The target is the C-terminal domain-containing protein of a TetR family transcriptional regulator from the Pseudomonas syringae group: MPAVLEHRDKKIAGRLQGADQVASLQGFQSFLKQVMSFSIEDAAVSQALMIINTESLSVTHPAHRWFSERFAIVHGHLQAHLKLLVEAGEIRADIDARQISLEIAAMMDGMQIQWLRSPGDVQIEEGFARFLERLARDLAAR

The starting design is a 65-residue helical minibinder: MKKLSRKEKVERFAAFVEAEVSQNSDRDDAIAFLEYMIKKIPETDDDNREDKVEILREILEELKQ

This is the structural model for those sequences.
Amino acid sequence: MPAVLEHRDKKIAGRLQGADQVASLQGFQSFLKQVMSFSIEDAAVSQALMIINTESLSVTHPAHRWFSERFAIVHGHLQAHLKLLVEAGEIRADIDARQISLEIAAMMDGMQIQWLRSPGDVQIEEGFARFLERLARDLAAR
Amino acid sequence: MKKLSRKEKVERFAAFVEAEVSQNSDRDDAIAFLEYMIKKIPETDDDNREDKVEILREILEELKQ
């Protein structure tokens, strides 16, 4: 998942050809929706990643550092994006970018776990889009 | 949703794994990640599990060289 975020971020930025697309609140929502869509394309991969991520919480697990680095990369990318939105006047300057990045990553992971457990009952793309709408309203500049 | 061929599904998986491995990771950490993916992919309901494991093993062997 973190590599998916980094790969999609670079690909989207290249296609949009400028900081303006990266620096819009609507663009940020669109980017995150695309990452979610890509992440759920292969349920087996999502499932395997979630299991190994959970098993590797122990510091002695051989994959512990892999997933710790993976999350650090995700949080770094999200924080950089939020900083650009603040600089562009799209969101309030008084936000806590680190905390918001954590919340976004947590919601993506938590929604995927819910969806993997009950794929017929969880409308993950619709639900995530609604979450992003609420987040955007909360963050919007005054 | 677009229905992908077996070849397309396997190619997308390979590209995903290579991207994950190339992402600023220590070589030993990437090896551990790949070894655990090889253990977990067979436990899924995926029709392409065997092809995916073969790809994981190939990438793992390249990384160990």

The site is a largely helical surface with a hydrophobic centre, formed by target A48, V45, L49, I52, W66 and F67. Binder F13 and F16 on helix 1 and F33, Y36 and M37 on helix 2 cover it. Around it, target E41, D42, E55, R65 and R70 form salt bridges with the binder. All structures and binding effects described here come from computation, not experiment. Each round mutates the best design so far, called the template.

Round 1 tests Q23→I in helix 1, where the glutamine only grazes target I73. The mutation is predicted to impair binding severely. The isoleucine finds no lasting partner, and binder M37 and K40 lose contact with target A48. The small local change does not explain so large an effect, and Q23 stays.

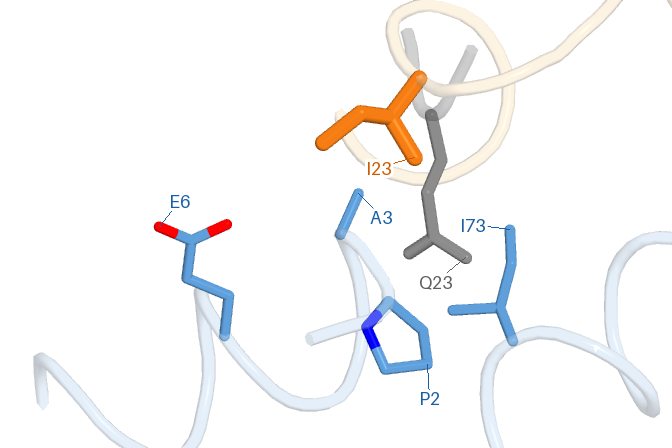
Q23→I near target P2, A3, E6 and I73, with the old side chain in gray, the new one in orange and target residues in blue. These views use one predicted model apiece and draw its polar contacts as dashes; the text counts only contacts that most of the models share.

Round 2 makes N24→H in the loop after helix 1, replacing an asparagine that brushes target E69. This is predicted to improve binding, and the variant becomes the template. The histidine lies against target W66, E69, R70 and I73, while binder Q23 gains hydrogen bonds to target E6 and the backbone of P2. A flat, polar ring probably suits this mixed aromatic and charged patch, covering more of it than the small amide does.

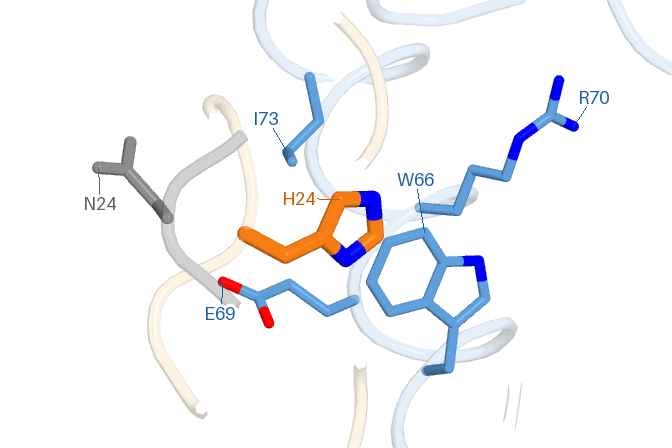
N24→H with target W66, E69, R70 and I73.

Round 3 combines H24→N, K40→Q and K52→Y. In the template, H24 covers the patch around target W66. K40 in helix 2 lies along target A48, I51 and I52 and pairs with E55, and K52 in helix 3 pairs with target D42. The set is predicted to impair binding and is dropped. Of that patch, N24 retains only W66. Q40 keeps the hydrophobic contacts without the salt bridge, and Y52 hydrogen-bonds to target D42 and touches V45. Lost coverage and lost charge pairing could both contribute.

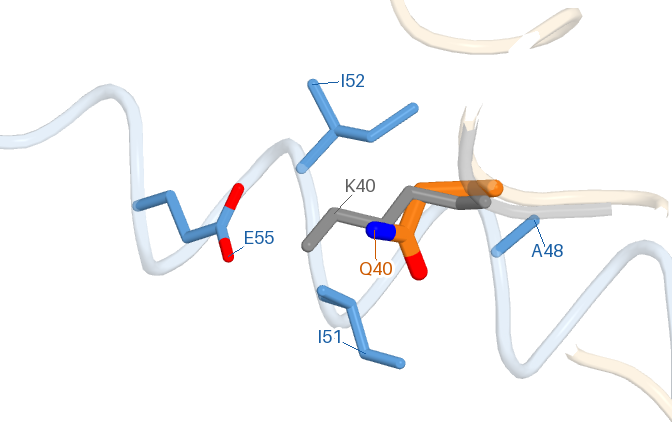
K40→Q with target A48, I51, I52 and E55.

Round 4 introduces F16→K, H24→E and F33→W. Binder F16 rests on target V45 and L49, F33 on L49, W66 and F67, and H24 on the W66 patch. A large impairment of binding is predicted, so the template stands. The binder shifts position, with K16 touching target V45 and hydrogen-bonding to the backbone of F38, E24 nearly disengaged, and W33 reaching only W66. Neither replacement for phenylalanine contacts target L49, which suggests a poorer fit to the hydrophobic centre, though no single mutation can be blamed.

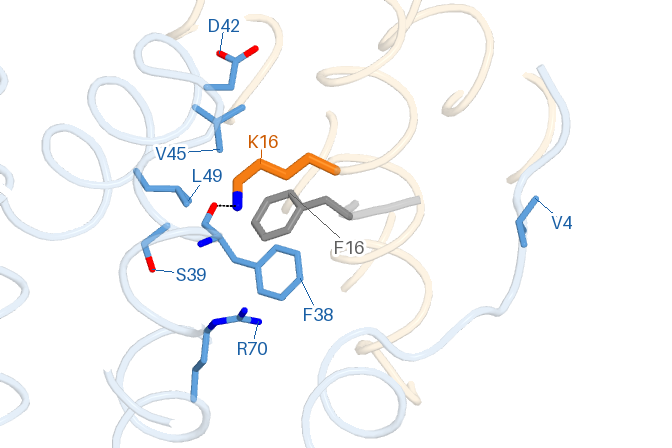
F16→K with target V4, F38, S39, D42, V45, L49 and R70.

Round 5 takes K52→Y alone, removing the lysine that pairs with target D42. Binding is predicted to be impaired, and K52 is kept. The tyrosine again hydrogen-bonds to target D42 and touches V45, but binder F16 leaves V45 and binder E20 loses its hydrogen bonds to the backbone of target M1 and A3. In this template, the new contacts apparently do not make up for the salt bridge and these more distant losses.

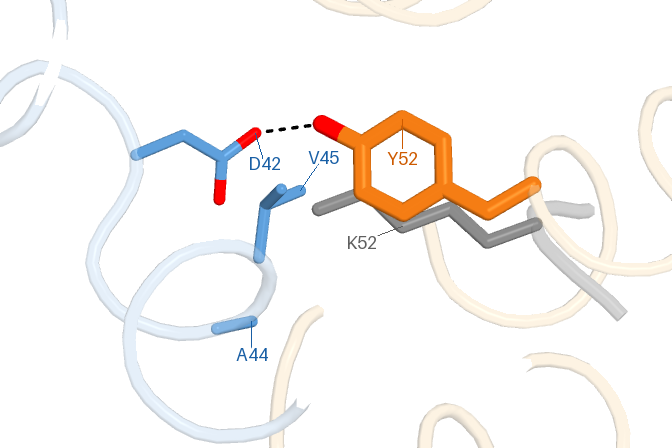
K52→Y with target D42, A44 and V45.

In round 6, F13→I changes a helix 1 residue that rests on target V45. The mutation is predicted to impair binding sharply and is discarded. Isoleucine still reaches V45, but binder E20 loses its hold on target M1 and A3. A smaller, branched side chain may seat helix 1 differently, although the local contacts do not account for the size of the loss.

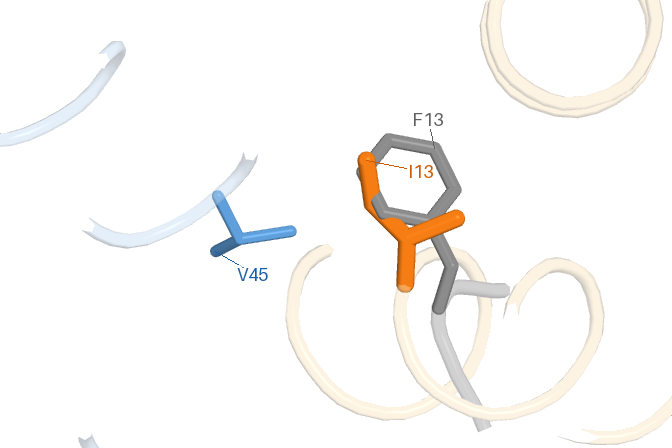
F13→I with target V45.

Round 7 brings together E20→W, H24→Q and F33→Y. Binder E20 pairs with target R70, touches A3 and W66, and hydrogen-bonds to the backbone of M1 and A3. H24 and F33 also border target W66. These mutations are predicted to impair binding greatly and are not kept. The variant cannot be placed reliably on the target, so its contacts are unknown. Tryptophan cannot supply the glutamate's charge and tyrosine adds a hydroxyl at a hydrophobic position, but neither is established as the cause.

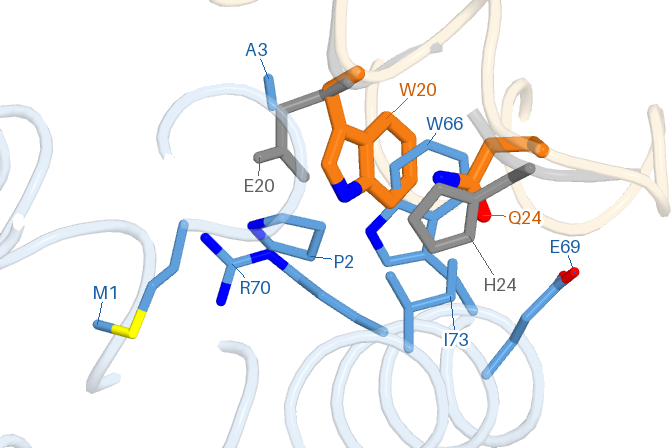
E20→W and H24→Q, overlaid on the template's pose, with target M1, P2, A3, W66, E69, R70 and I73.

Round 8 reverses a charge with K52→E, at the lysine paired with target D42. The reversal is predicted to impair binding, leaving the template unchanged. E52 now sits close to the like-charged D42, and repulsion is a likely cost. Binder R49 forms its own salt bridge to D42, while binder L4 and R12 lose packing against target E41 and binder F16 leaves V45.

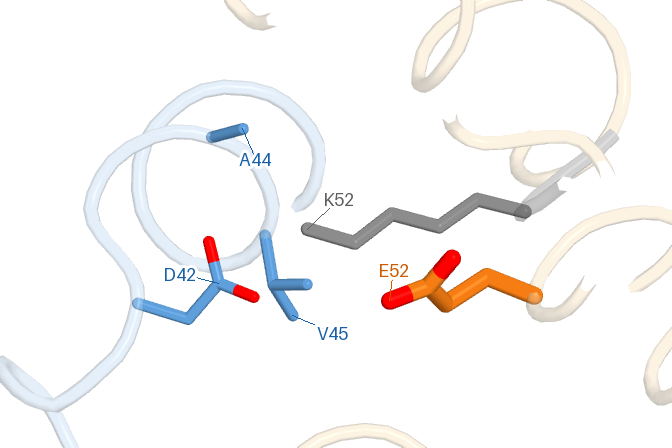
K52→E with target D42, A44 and V45.

Round 9 examines D26→Y, replacing a loop aspartate that forms a salt bridge with target R65. The prediction is that this improves binding, and Y26 enters the template. The tyrosine lies against R65. An aromatic ring can pack along an arginine side chain, which may be worth more here than an exposed ion pair. Removing an acid near target E69 could also help.

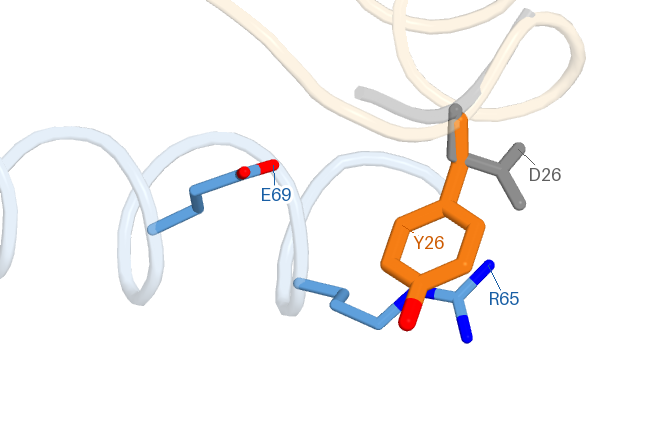
D26→Y with target R65 and E69.

Round 10 makes A30→N, K40→R and E43→I, all in helix 2. A30 touches target W66, K40 spans target A48, I51 and I52 and pairs with E55, and E43 has no persistent partner. Together they are predicted to improve binding, and all three are carried forward. N30 hydrogen-bonds to target W66, R40 preserves the lysine's contacts, and I43 remains off the interface. Binder I41 now meets target A48, and binder T44 meets Q47. The hydrogen bond and the added packing are plausible causes, but the credit cannot be divided.

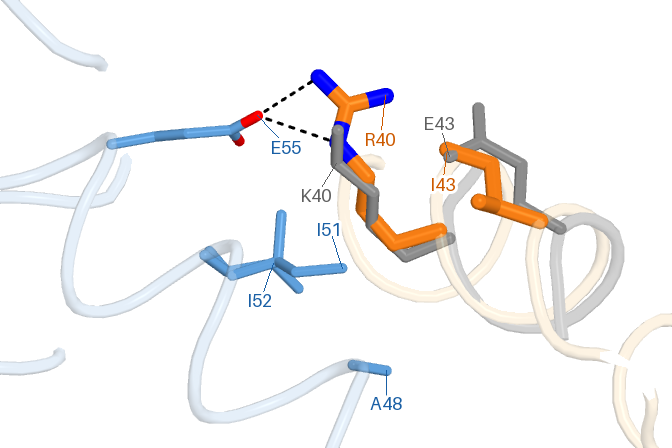
K40→R and E43→I with target A48, I51, I52 and E55.

Round 11 tests A19→T in helix 1, where the alanine touches target A3. Predicted binding is essentially unchanged, and A19 stays. The threonine makes no lasting contact, while binder F16 picks up target F38. The contact with A3 therefore seems dispensable.

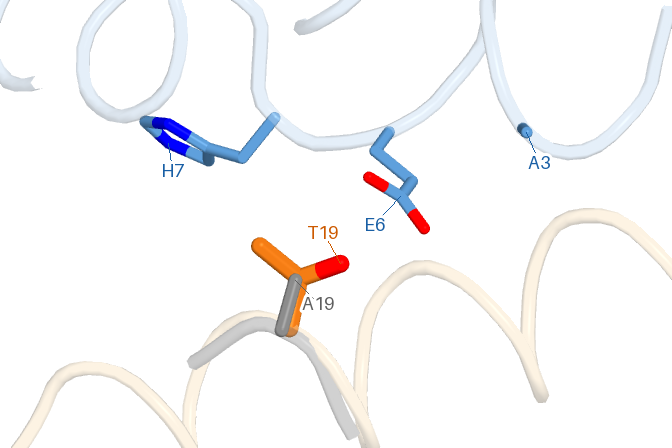
A19→T with target A3, E6 and H7.

Round 12 combines M1→H, A19→V and F33→G. Binder M1 touches target I40, A19 touches target A3, and F33 sits against target L49, W66 and F67. The combination is predicted to impair binding heavily and is set aside. The binder moves, leaving H1 skimming target S37 and E41, V19 against target A13, and G33 scarcely in contact with target A63 and W66. Glycine removes a central ring and tends to destabilize helices, making it a likely contributor, though it is not tested alone.

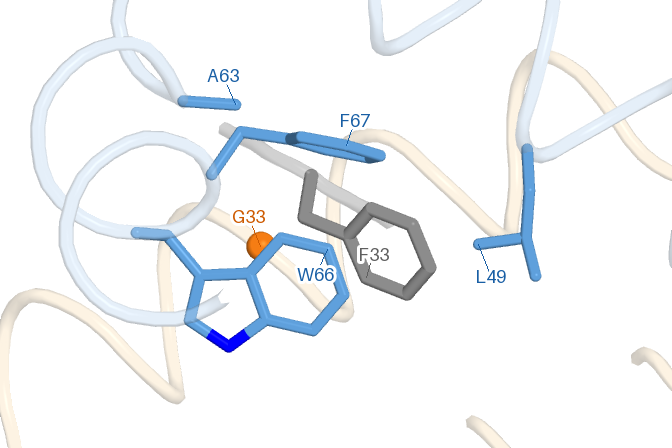
F33→G with target L49, A63, W66 and F67.

Round 13 changes three aromatic residues through F16→D, F33→H and Y36→W. In the template, F16 contacts target V4, V45 and L49, F33 contacts L49, W66 and F67, and Y36 contacts I52, H61 and P62. The variant is predicted to impair binding and is not adopted. D16 trades its hydrophobic contacts for a salt bridge with target R8, H33 loses L49, and W36 loses P62. Binder M37 reaches target L49 instead, but the hydrophobic centre is probably less well covered overall.

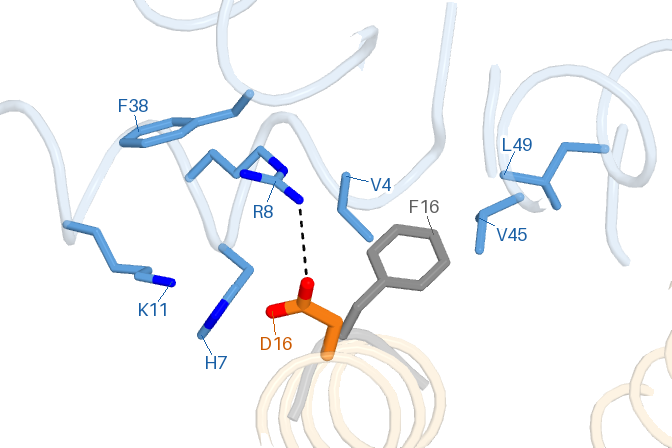
F16→D with target V4, H7, R8, K11, F38, V45 and L49.

Round 14 trims a methyl group with T44→S, at a loop residue touching target A44 and Q47. No appreciable change in binding is predicted, so T44 remains. Serine keeps A44 and loses Q47, while binder M37 and I41 gain target L49 and V45, respectively. These small changes may offset one another.

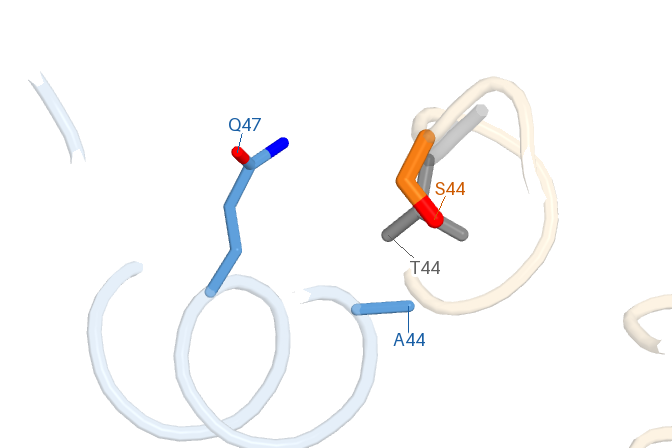
T44→S with target A44 and Q47.

Round 15 applies K52→Y to the current template, in which the lysine still pairs with target D42. Here the mutation is predicted to leave binding about the same, and it is not retained. Y52 hydrogen-bonds to target D42 and touches V45, and binder F16 again leaves V45. Binder Y36 gains a hydrogen bond to target E55, and binder K9 reaches D42. Such compensation may explain the difference from round 5, suggesting that the cost of tyrosine depends on the surrounding design.

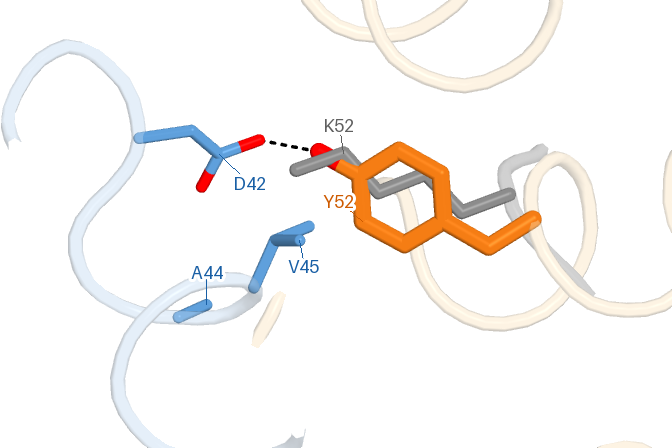
K52→Y in the current template, with target D42, A44 and V45.

In round 16, N30→T replaces the asparagine that hydrogen-bonds to target W66. This substitution is predicted to impair binding, and N30 is kept. Threonine makes only glancing contact with W66, and binder Y26 loses target R65. The shorter, branched side chain probably cannot place a polar group where the asparagine does.

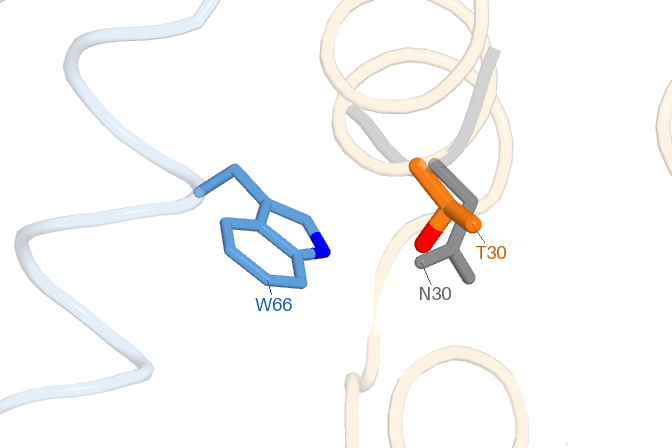
N30→T with target W66.

Round 17 makes L4→Q near the binder's N-terminus, where the leucine rests against target E41. The predicted effect on binding is negligible, and the template is unchanged. The glutamine has no stable contact with the target, so this peripheral packing appears to contribute little.

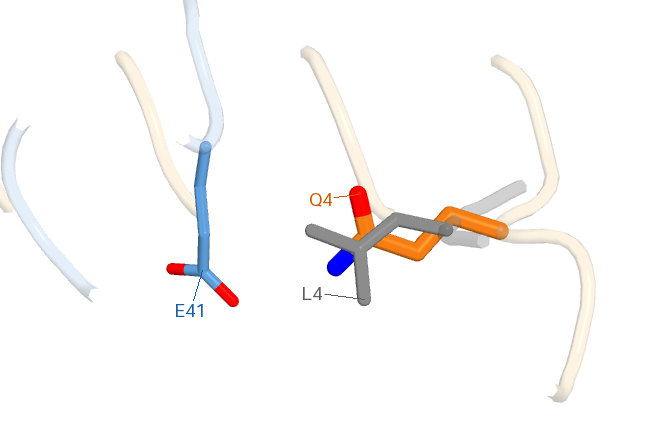
L4→Q with target E41.

Round 18 enlarges a helix 2 residue with A32→H, where the alanine touches target P62. Binding is predicted to stay at about the same level, and A32 remains. Histidine contacts the same proline and gains no other partner, suggesting room for a larger side chain but little for it to engage.

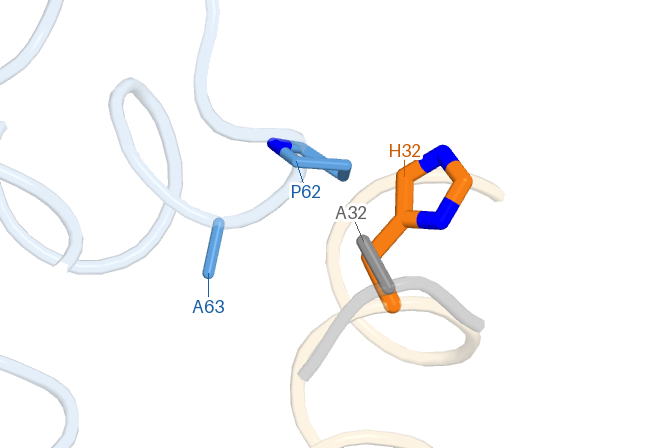
A32→H with target P62 and A63.

Round 19 combines A19→T, I41→L and K52→Y, whose template residues contact target A3, A48 and D42, respectively. The set is predicted neither to improve nor to impair binding noticeably, and it is not adopted. The binder shifts, with T19 grazing target I12, L41 grazing A48, and Y52 hydrogen-bonding to D42 and touching V45. Binder Y36 gains hydrogen bonds to target E55 and H61, while binder F16, Y26 and D29 lose packing contacts. Gains and losses seem to balance.

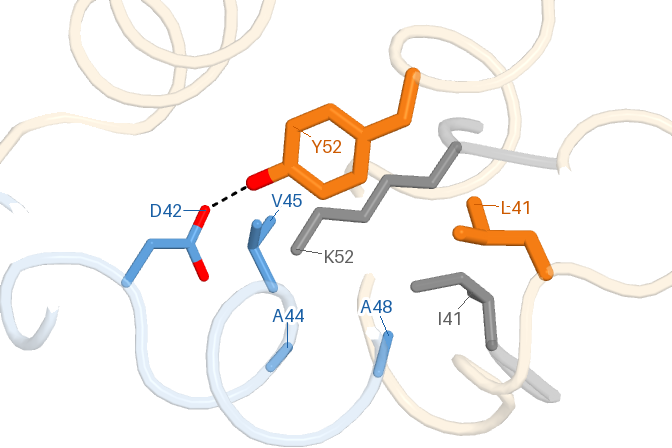
K52→Y and I41→L with target D42, A44, V45 and A48.

The best design is the template from round 10, carrying N24→H, D26→Y, A30→N, K40→R and E43→I. Its interface is modelled with confidence, and it is predicted to bind far better than the starting design: MKKLSRKEKVERFAAFVEAEVSQHSYRDDNIAFLEYMIKRIPITDDDNREDKVEILREILEELKQ

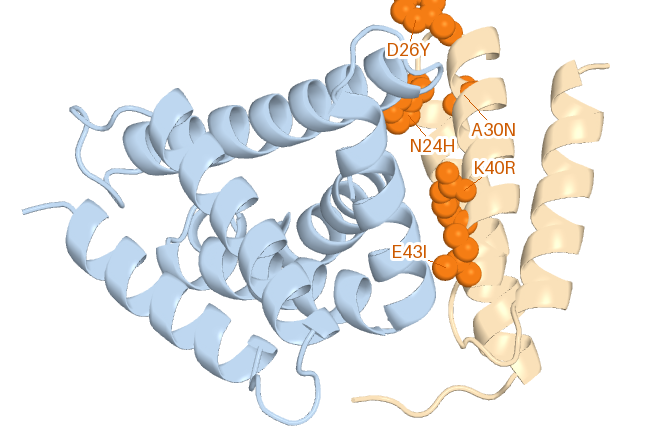
The final complex, with the target in pale blue, the binder in pale orange and side chains that differ from the start as orange spheres.

For this target, the predictions favor an aromatic core, with binder F13, F16 and F33 covering target V45, L49, W66 and F67, and binder Y36 and M37 extending the cover to I52. Isoleucine is a poor substitute at position 13. Every variant altering position 16 or 33 is predicted to impair binding, although each carries other mutations too.

Around target W66 and R65, the predictions favor polar rings and a well-placed amide: histidine at binder position 24, tyrosine rather than aspartate at 26, and asparagine rather than threonine at 30. They also favor keeping binder Q23 over isoleucine. In the final model it joins binder E20 in hydrogen-bonding to the target's N-terminal backbone.

At the rim, the favored design matches charges, with binder R12 against target E41, E20 against R70, D29 against R65, R40 against E55 and K52 against D42. Glutamate at position 52 is best avoided, and tyrosine there is at best neutral. Binder positions 4, 19, 32 and 44 tolerate the single substitutions tried but show no predicted gain from them.